# Side-chain swaps in a minibinder against a bacterial heme-binding protein

Target, a bacterial heme-binding protein: MNKSLPRASISLAMAKKMAQAAEDKAIKINVPVVISVVDCGANTLLIQRMDNAFVTSVDISLNKAWSACCLKQPTHEITDVVQPGQSLYGLQLTNQQRIVIFGGGFPIIENGQVIGAVGVSGGTVEQDMEIARSALDCFNAE

Starting binder, 67 residues: SRKERARALLEAAQEALEELKKDPGSEEARDAVDLFASIYLELYGDKGDPDLFEQFQELVDEWRELQ

Predicted structure:
Amino acid sequence: MNKSLPRASISLAMAKKMAQAAEDKAIKINVPVVISVVDCGANTLLIQRMDNAFVTSVDISLNKAWSACCLKQPTHEITDVVQPGQSLYGLQLTNQQRIVIFGGGFPIIENGQVIGAVGVSGGTVEQDMEIARSALDCFNAE
Amino acid sequence: SRKERARALLEAAQEALEELKKDPGSEEARDAVDLFASIYLELYGDKGDPDLFEQFQELVDEWRELQ
């Protein structure tokens, strides 16, 4: 019996590289965003707000990362199950309303484990997801 | 309806932007535009009414010029 569970967690150094890749993409498509990265415990590692990004996107991007980390899935995969009449209607009212139910949050996965998450807010949901995927591509290319 | 809620949110953002134009130092007006625009974008984005989205894009362009 193991008395403890080892948990891999994304490093700050890697989180910085991911945030830069996301920012590079956001600049390319001319969408100012906030990029948040959390560790395996959903603790904040960084929040990077581009100039002219919405201030409210600071909290939204962090909660996208937090939600993706805690729920172990992209935030856009939650949307349908939380609609009225669906099995998890009301999920967004739990956890002091931190759970984001629209896209732009993605877990960071290594060897089948969630080691952190990234969240992007500032564009349309599609733009946020495109930018967040650039961060994931950076991680996967290492 | 969803379209009526989107229009109401966009109108609130437009109203706040006009207040900001009249008083660029208003933190209240600045915060209101930021809040309403970001919520509109995350909830409705370009998936709803295309005319409303075009008006939204114009609002955001003006807002960013004031930053």

The target site combined helical residues (Val55 to Ser57, Ile60, Lys64, Val125, Glu126, Asp128), strand residue Ser121 and loop residues (Pro32, Asn52 to Phe54, Phe102, Gly122 to Thr124). All structures, and all judgments of whether binding rose, fell or held, were computed rather than measured. Each trial swapped binder residues in the parent, the best design so far.

## Trial 1

Ser38→Thr and Glu42→Asn altered helix 2 of the starting design, which had no dependable placement on the target. Predicted binding was reduced. The variant also lacked a reliable pose, leaving no contacts to explain the difference.

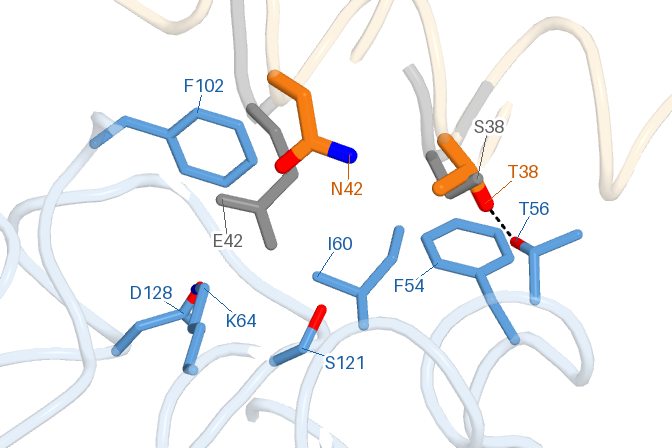
Ser38→Thr and Glu42→Asn near target Phe54, Thr56 and Lys64, with old side chains gray, new ones orange and target residues blue. In every panel, a dashed line is a polar contact in that particular model; the text goes by what most predictions agree on, which may be fewer bonds.

## Trial 2

Ser38→Asn and Leu43→Gln were made in the same unplaced helix. The variant was a better predicted binder and became the parent. A defined pose emerged, with Asn38 lying against target Phe54 and hydrogen-bonding to target Thr56 and Ser57, while Gln43 grazed target Phe102. An amide suits such hydroxyl partners, so Asn38 was the likelier contributor, though neither swap was tested alone.

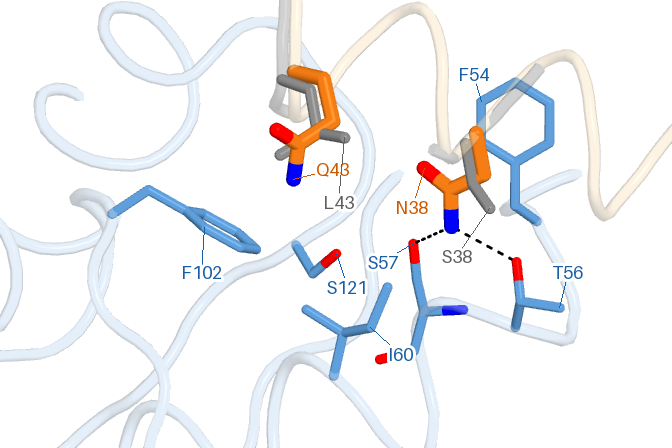
Ser38→Asn and Leu43→Gln with target Phe54, Thr56, Ser57 and Phe102.

## Trial 3

Asn38→Leu replaced that hydrogen-bonding amide, and Asp46→Glu lengthened a loop acid near the like-charged target Glu126. Predicted binding fell sharply, and the pose was lost. Leucine cannot hydrogen-bond through its side chain and may have fitted poorly beside the target's hydroxyls.

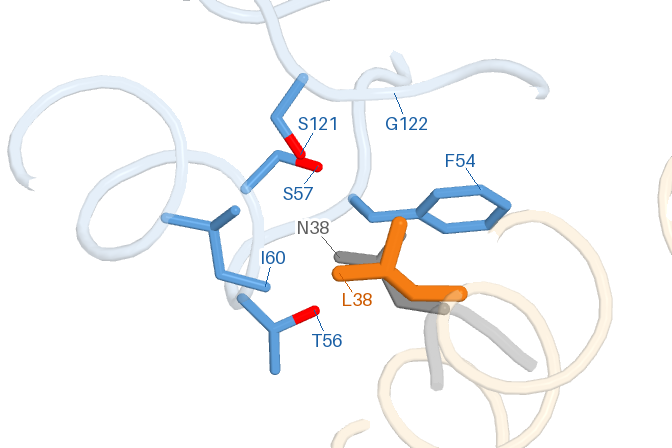
Asn38→Leu with target Phe54, Thr56 and Ser57.

## Trial 4

Leu41→Tyr and Glu42→Tyr changed neighbors in helix 2. Leu41 had rested on target Phe54, Gly123 and Thr124. Glu42 had formed a salt bridge with target Lys64 and a hydrogen bond with target Ser121, lying against target Phe102 and near target Asp128. The variant underperformed badly in silico and could not be placed reliably. Two large rings probably crowded this surface, besides removing a charge.

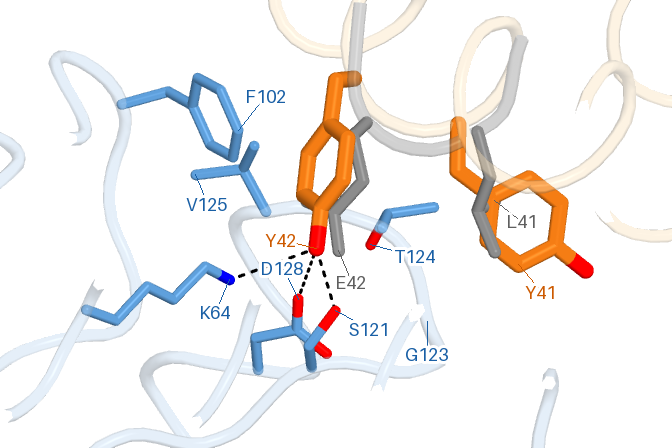
Leu41→Tyr and Glu42→Tyr with target Lys64, Phe102, Ser121 and Thr124.

## Trial 5

Arg5→Glu reversed a helix 1 charge that had no lasting target contact, while Leu35→Tyr changed a helix 2 residue resting on target Thr56. Predicted binding improved, and both swaps were kept. Tyr35 met the same threonine and Glu5 made no contact, so the interface offered no clear explanation.

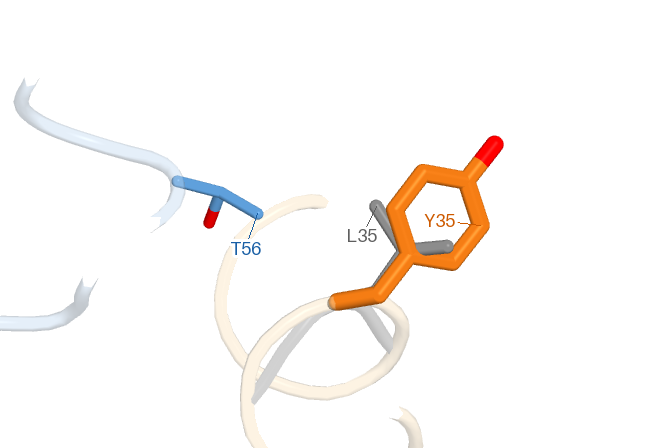
Leu35→Tyr beside target Thr56.

## Trial 6

Asp34→Val, Asn38→Ile, Leu41→Asn and Arg64→Gln changed four interface residues. In helix 2, Asp34 had lain against target Phe54 and Val55, hydrogen-bonding to the backbone of target Val55 and Thr56 and to the Thr56 side chain. In helix 3, Arg64 had touched target Pro32 and bonded to the target Asn52 backbone. Asn38 and Leu41 both met target Phe54. This was a much poorer predicted binder, without a credible pose. Removing polar anchors and hydrophobic packing together probably left too little to hold it.

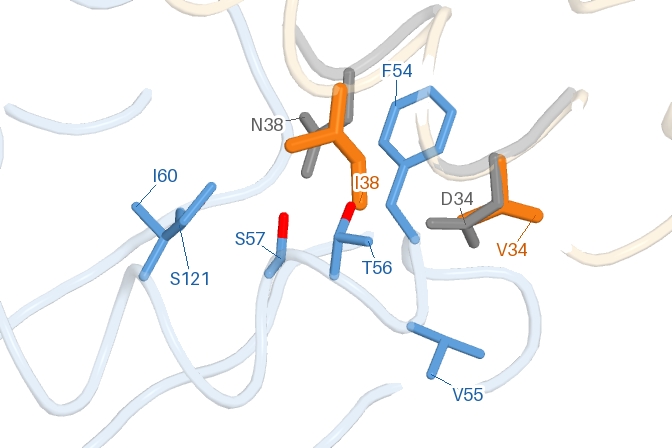
Asp34→Val and Asn38→Ile, overlaid on the parent's pose, with target Phe54 to Ser57.

## Trial 7

Ala12→Lys and Glu19→Gln in helix 1, Phe36→Tyr in helix 2 and Glu54→Ala in helix 3 replaced residues with no persistent target contact. The variant outperformed the parent in silico and succeeded it. The new residues made no steady contacts either, so any benefit was presumably indirect, perhaps through folding or reduced negative charge.

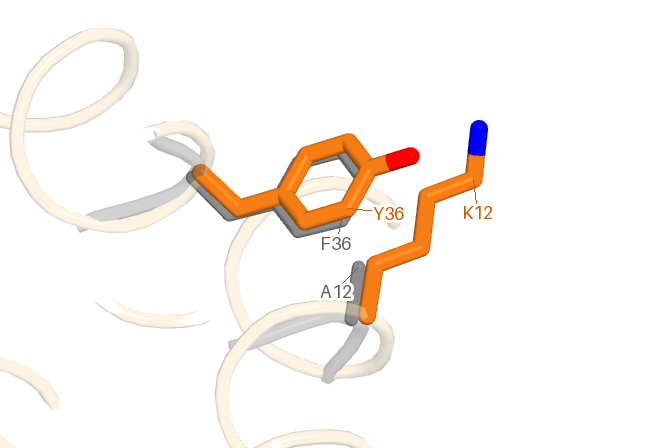
Ala12→Lys and Phe36→Tyr, with no target residue close enough to draw.

## Trial 8

Glu42→Asp shortened the partner of target Lys64. It came with three helix 3 swaps, Phe53→Leu, Phe56→Gln and Arg64→Gln, at residues that had respectively leaned on target Thr124, brushed target Phe54 and bonded to target Asn52. Predicted binding was greatly reduced, and no trustworthy pose remained. Losing two aromatic rings may have loosened the binder's fold, but no single swap could be blamed.

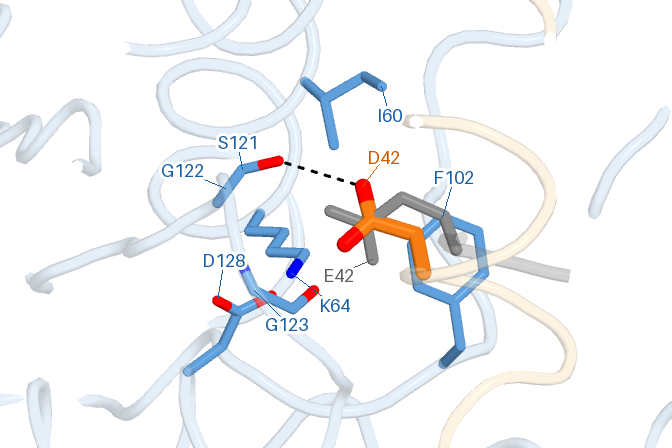
Glu42→Asp with target Lys64, Phe102, Ser121 and Asp128.

## Trial 9

Asp34→Trp alone replaced the acid bonded to target Val55 and Thr56. The result was a far poorer predicted binder with no settled placement. A small carboxylate is well suited to accepting hydrogen bonds from backbone amides at the start of a target helix. Tryptophan cannot do so and was probably too bulky as well.

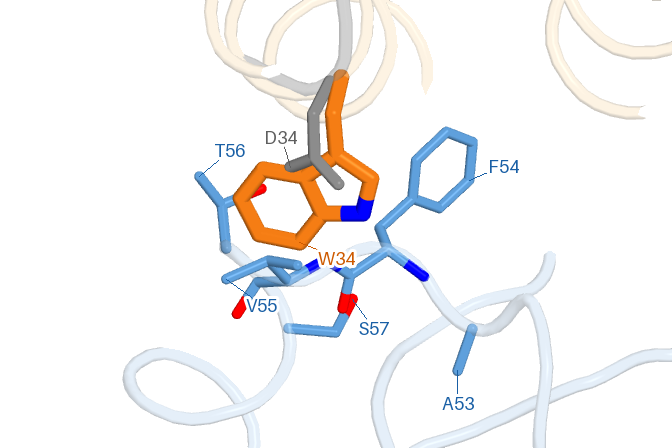
Asp34→Trp, overlaid on the parent's pose, with target Phe54, Val55 and Thr56.

## Trial 10

Asp46→Glu, Phe53→Ile, Phe56→His and Arg64→Gln were combined. Asp46, near target Glu126, and Phe53 had both touched target Thr124; Phe56 had skimmed target Phe54; and Arg64 had engaged target Pro32 and Asn52. The variant underperformed in silico. Glu46 kept the old contacts, but Ile53 and His56 made none, Gln64 only grazed target Asn52, and binder Lys47 left target Glu126. These losses apparently outweighed a new hydrogen bond from binder Glu42 to the target Gly122 backbone.

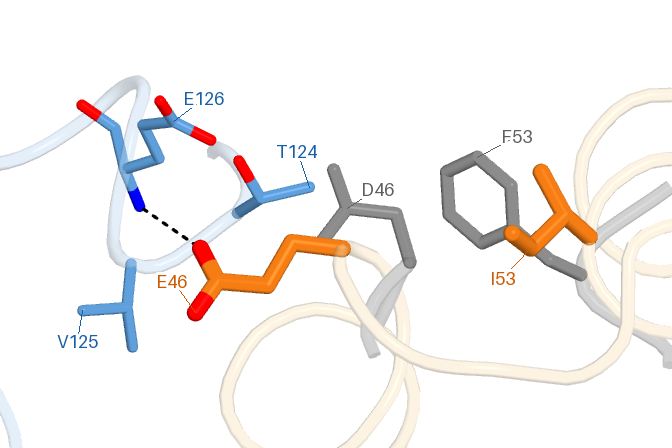
Asp46→Glu and Phe53→Ile with target Thr124, Val125 and Glu126.

## Trial 11

Asp34→Thr changed the anchor on target Val55 and Thr56, and Leu41→Arg the residue covering target Phe54, Gly123 and Thr124. Predicted binding dropped steeply, and the pose became uncertain. Threonine probably could not reproduce the carboxylate's bonds, while arginine brought charge to a largely nonpolar contact.

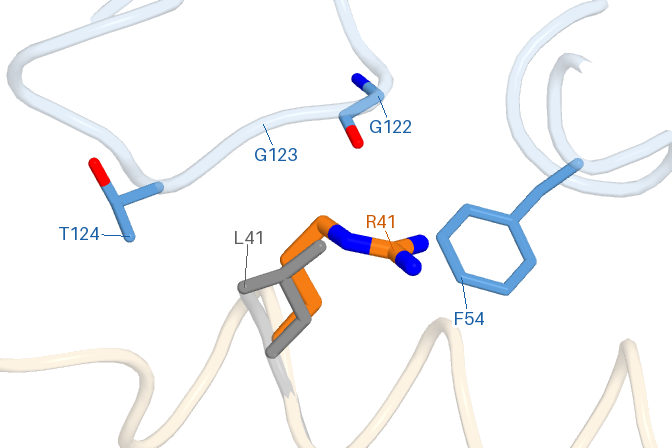
Leu41→Arg, overlaid on the parent's pose, with target Phe54, Gly123 and Thr124.

## Trial 12

Phe56→Leu trimmed a helix 3 residue that had only skimmed target Phe54. This gave a better predicted binder, which became the parent. Leu56 made no steady target contact, and binder Leu41 lost touch with target Gly123. The contacts did not explain the gain, though leucine may have fitted better within the binder.

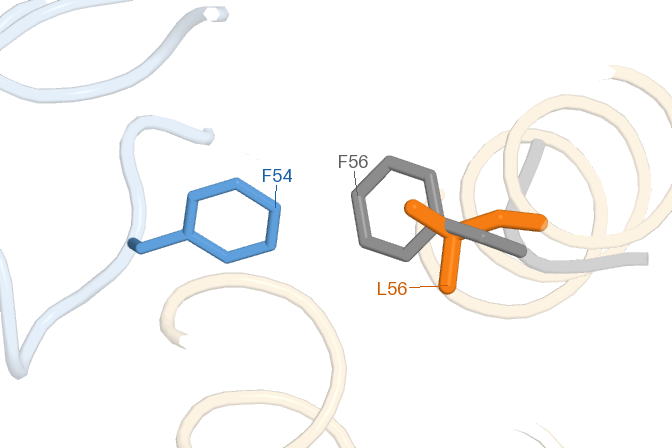
Phe56→Leu near target Phe54.

## Trial 13

Gly48→Val in a loop accompanied Asp61→Ala, Trp63→Phe and Leu66→Met in helix 3. Only Trp63 had touched the target, at Phe54. Predicted binding improved, and all four were carried forward. None of the new residues held a target contact, so the tryptophan's packing appeared dispensable and the source of the gain remained unclear.

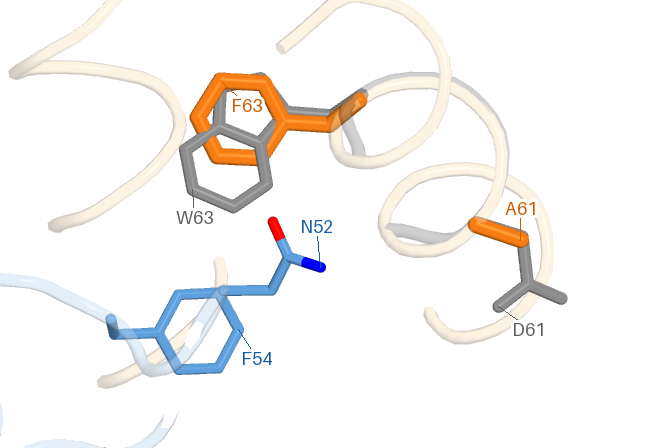
Trp63→Phe and Asp61→Ala with target Asn52 and Phe54.

## Trial 14

Tyr35→Leu, Ala37→Ser, Asn38→Ser and Val48→Gly were tried together. Tyr35 had lain on target Thr56, Ala37 on target Phe54, and Asn38 had bonded to target Thr56 and Ser57; Val48 had no contact. The variant was a poorer predicted binder. Both serines still met target Phe54, but Ser38 touched target Thr56 without hydrogen-bonding, and Leu35 scarcely reached it. Serine was plausibly too short to replace the amide.

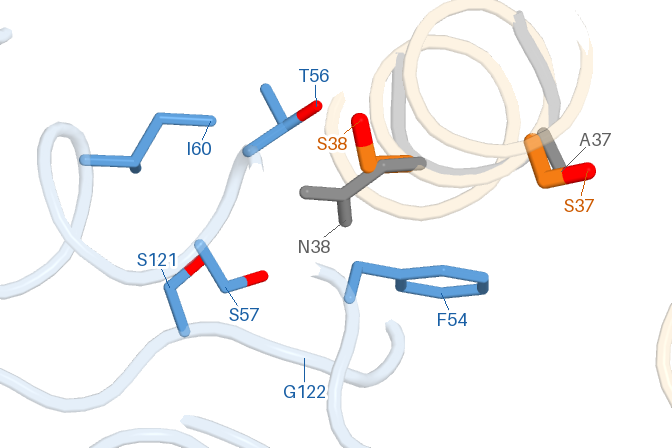
Asn38→Ser and Ala37→Ser with target Phe54, Thr56 and Ser57.

## Trial 15

Glu42→Ala removed the acid bonded to target Lys64 and Ser121, and Gln43→Asp changed a residue grazing target Phe102. Predicted binding declined. Ala42 kept only the contact with target Phe102, Asp43 had none, and binder Lys47 parted from target Glu126. Losing the acid near target Lys64 may have mattered, although the swaps were not separated.

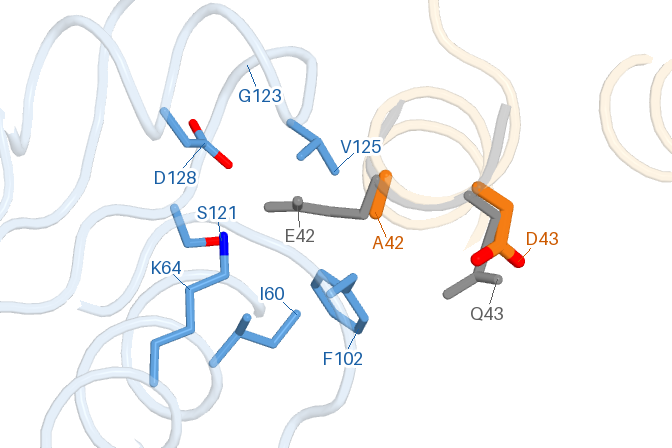
Glu42→Ala and Gln43→Asp with target Lys64, Phe102 and Ser121.

## Trial 16

Glu42→Asp shortened the same acid, while Val60→Ile enlarged a helix 3 residue on target Phe54. Predicted binding was essentially unchanged, and the parent stayed. Asp42 remained by target Phe102 and Asp128 but lost the salt bridge and hydrogen bond. Ile60 still met target Phe54, and binder Leu41 regained target Gly123. Either those bonds mattered little while the charge remained, or added packing compensated.

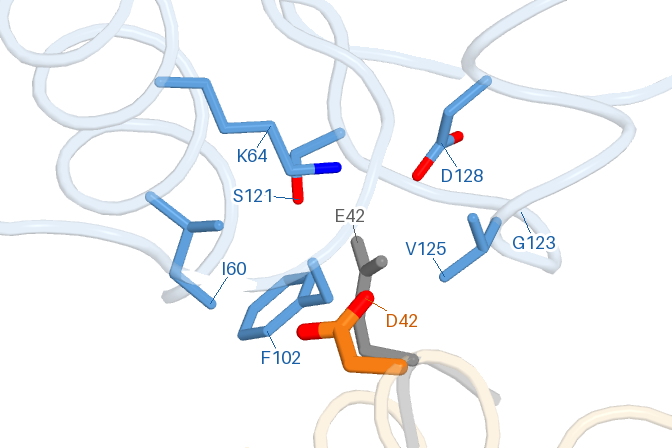
Glu42→Asp with target Lys64, Phe102, Ser121 and Asp128.

## Trial 17

Glu5→Arg and Tyr35→Leu reversed trial 5, alongside Asn38→Val and Phe53→Ala. Glu5 had no contact, Tyr35 and Asn38 had engaged the target around Thr56, and Phe53 had rested on target Thr124. In silico, the variant underperformed. Val38 touched target Phe54 and Thr56 without hydrogen bonds, Leu35 made only slight contact, and Arg5 and Ala53 made none. New packing by binder Leu41 on target Gly123 and binder Phe63 on target Phe54 apparently did not compensate.

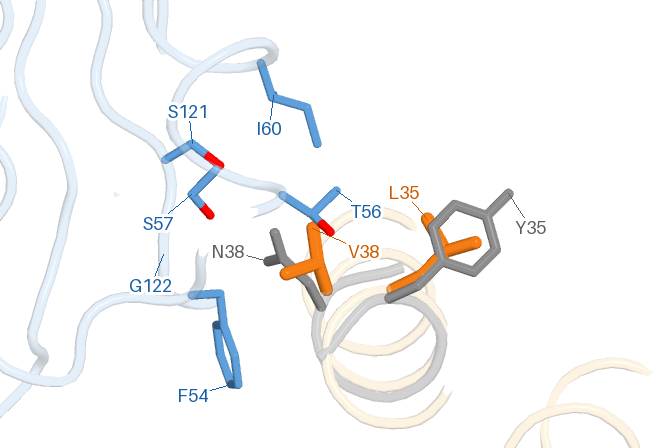
Asn38→Val and Tyr35→Leu with target Phe54, Thr56 and Ser57.

## Trial 18

Tyr35→Ser alone removed the ring lying on target Thr56. Predicted binding held about level, and the parent was retained. Ser35 hardly reached the threonine, suggesting that the ring contributed little. The gain in trial 5 may instead have come from Glu5 or from removing leucine.

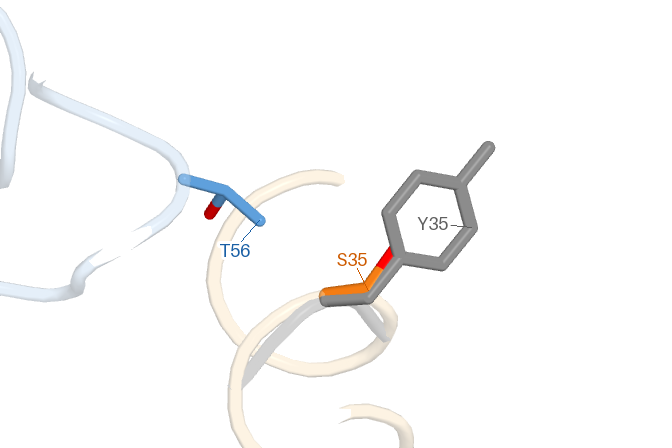
Tyr35→Ser beside target Thr56.

## Trial 19

Asn38→Ser and Glu42→Ser replaced the residues bonded to target Thr56, Ser57, Lys64 and Ser121. In the adjoining loop, Gly45→Ser and Lys47→Tyr changed residues that had brushed target Thr124 and lain against target Glu126, respectively. The variant was a much poorer predicted binder. Ser38 and Ser42 still touched the target but formed no polar bonds, and Ser45 and Tyr47 only grazed target Glu126. The combined loss of polar interactions was the likely cause.

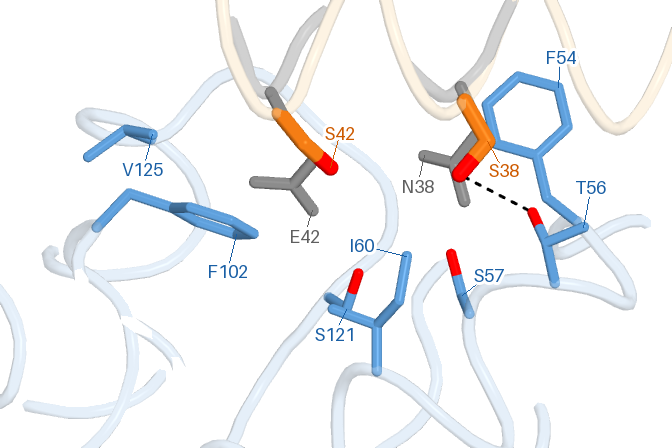
Asn38→Ser and Glu42→Ser with target Thr56, Ser57, Phe102 and Ser121.

## The final design and the target's preferences

The best design came from trial 13 and carried the swaps of trials 2, 5, 7, 12 and 13. It was a far better predicted binder than the start, with a confidently modelled interface.

Final binder: SRKEEARALLEKAQEALEQLKKDPGSEEARDAVDYYANIYLEQYGDKVDPDLFAQLQELVAEFREMQ

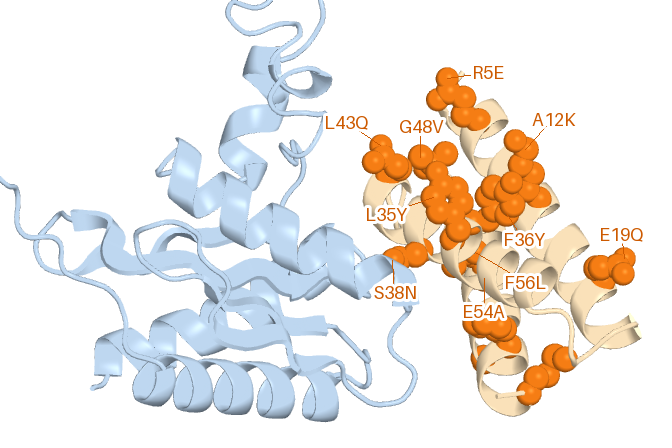
The final complex, with the target pale blue, the binder pale orange and side chains differing from the start as orange spheres.

The predictions favored an interface carried by helix 2, with Asp34 bonding to target Val55 and Thr56 and Asn38 to target Thr56 and Ser57. Every variant that replaced Asp34 lost its pose, and every one that replaced Asn38 had reduced predicted binding, although only Asp34 was swapped alone. Small or aliphatic side chains at binder positions 37, 41 and 60 covered target Phe54. Position 42 appeared to prefer an acid near target Lys64, even without a salt bridge. Binder Lys47, Phe53 and Arg64 supplied outer contacts with target Glu126, Thr124 and Asn52, respectively, and seemed worth keeping, on evidence from combined swaps only.

Position 35 tolerated tyrosine or serine, and positions 56 and 63 needed no target contact. The predictions argued against bulk at 34, 41 or 42, polar residues at 41, and nonpolar or shorter replacements for the hydrogen-bonding side chains at 34 and 38.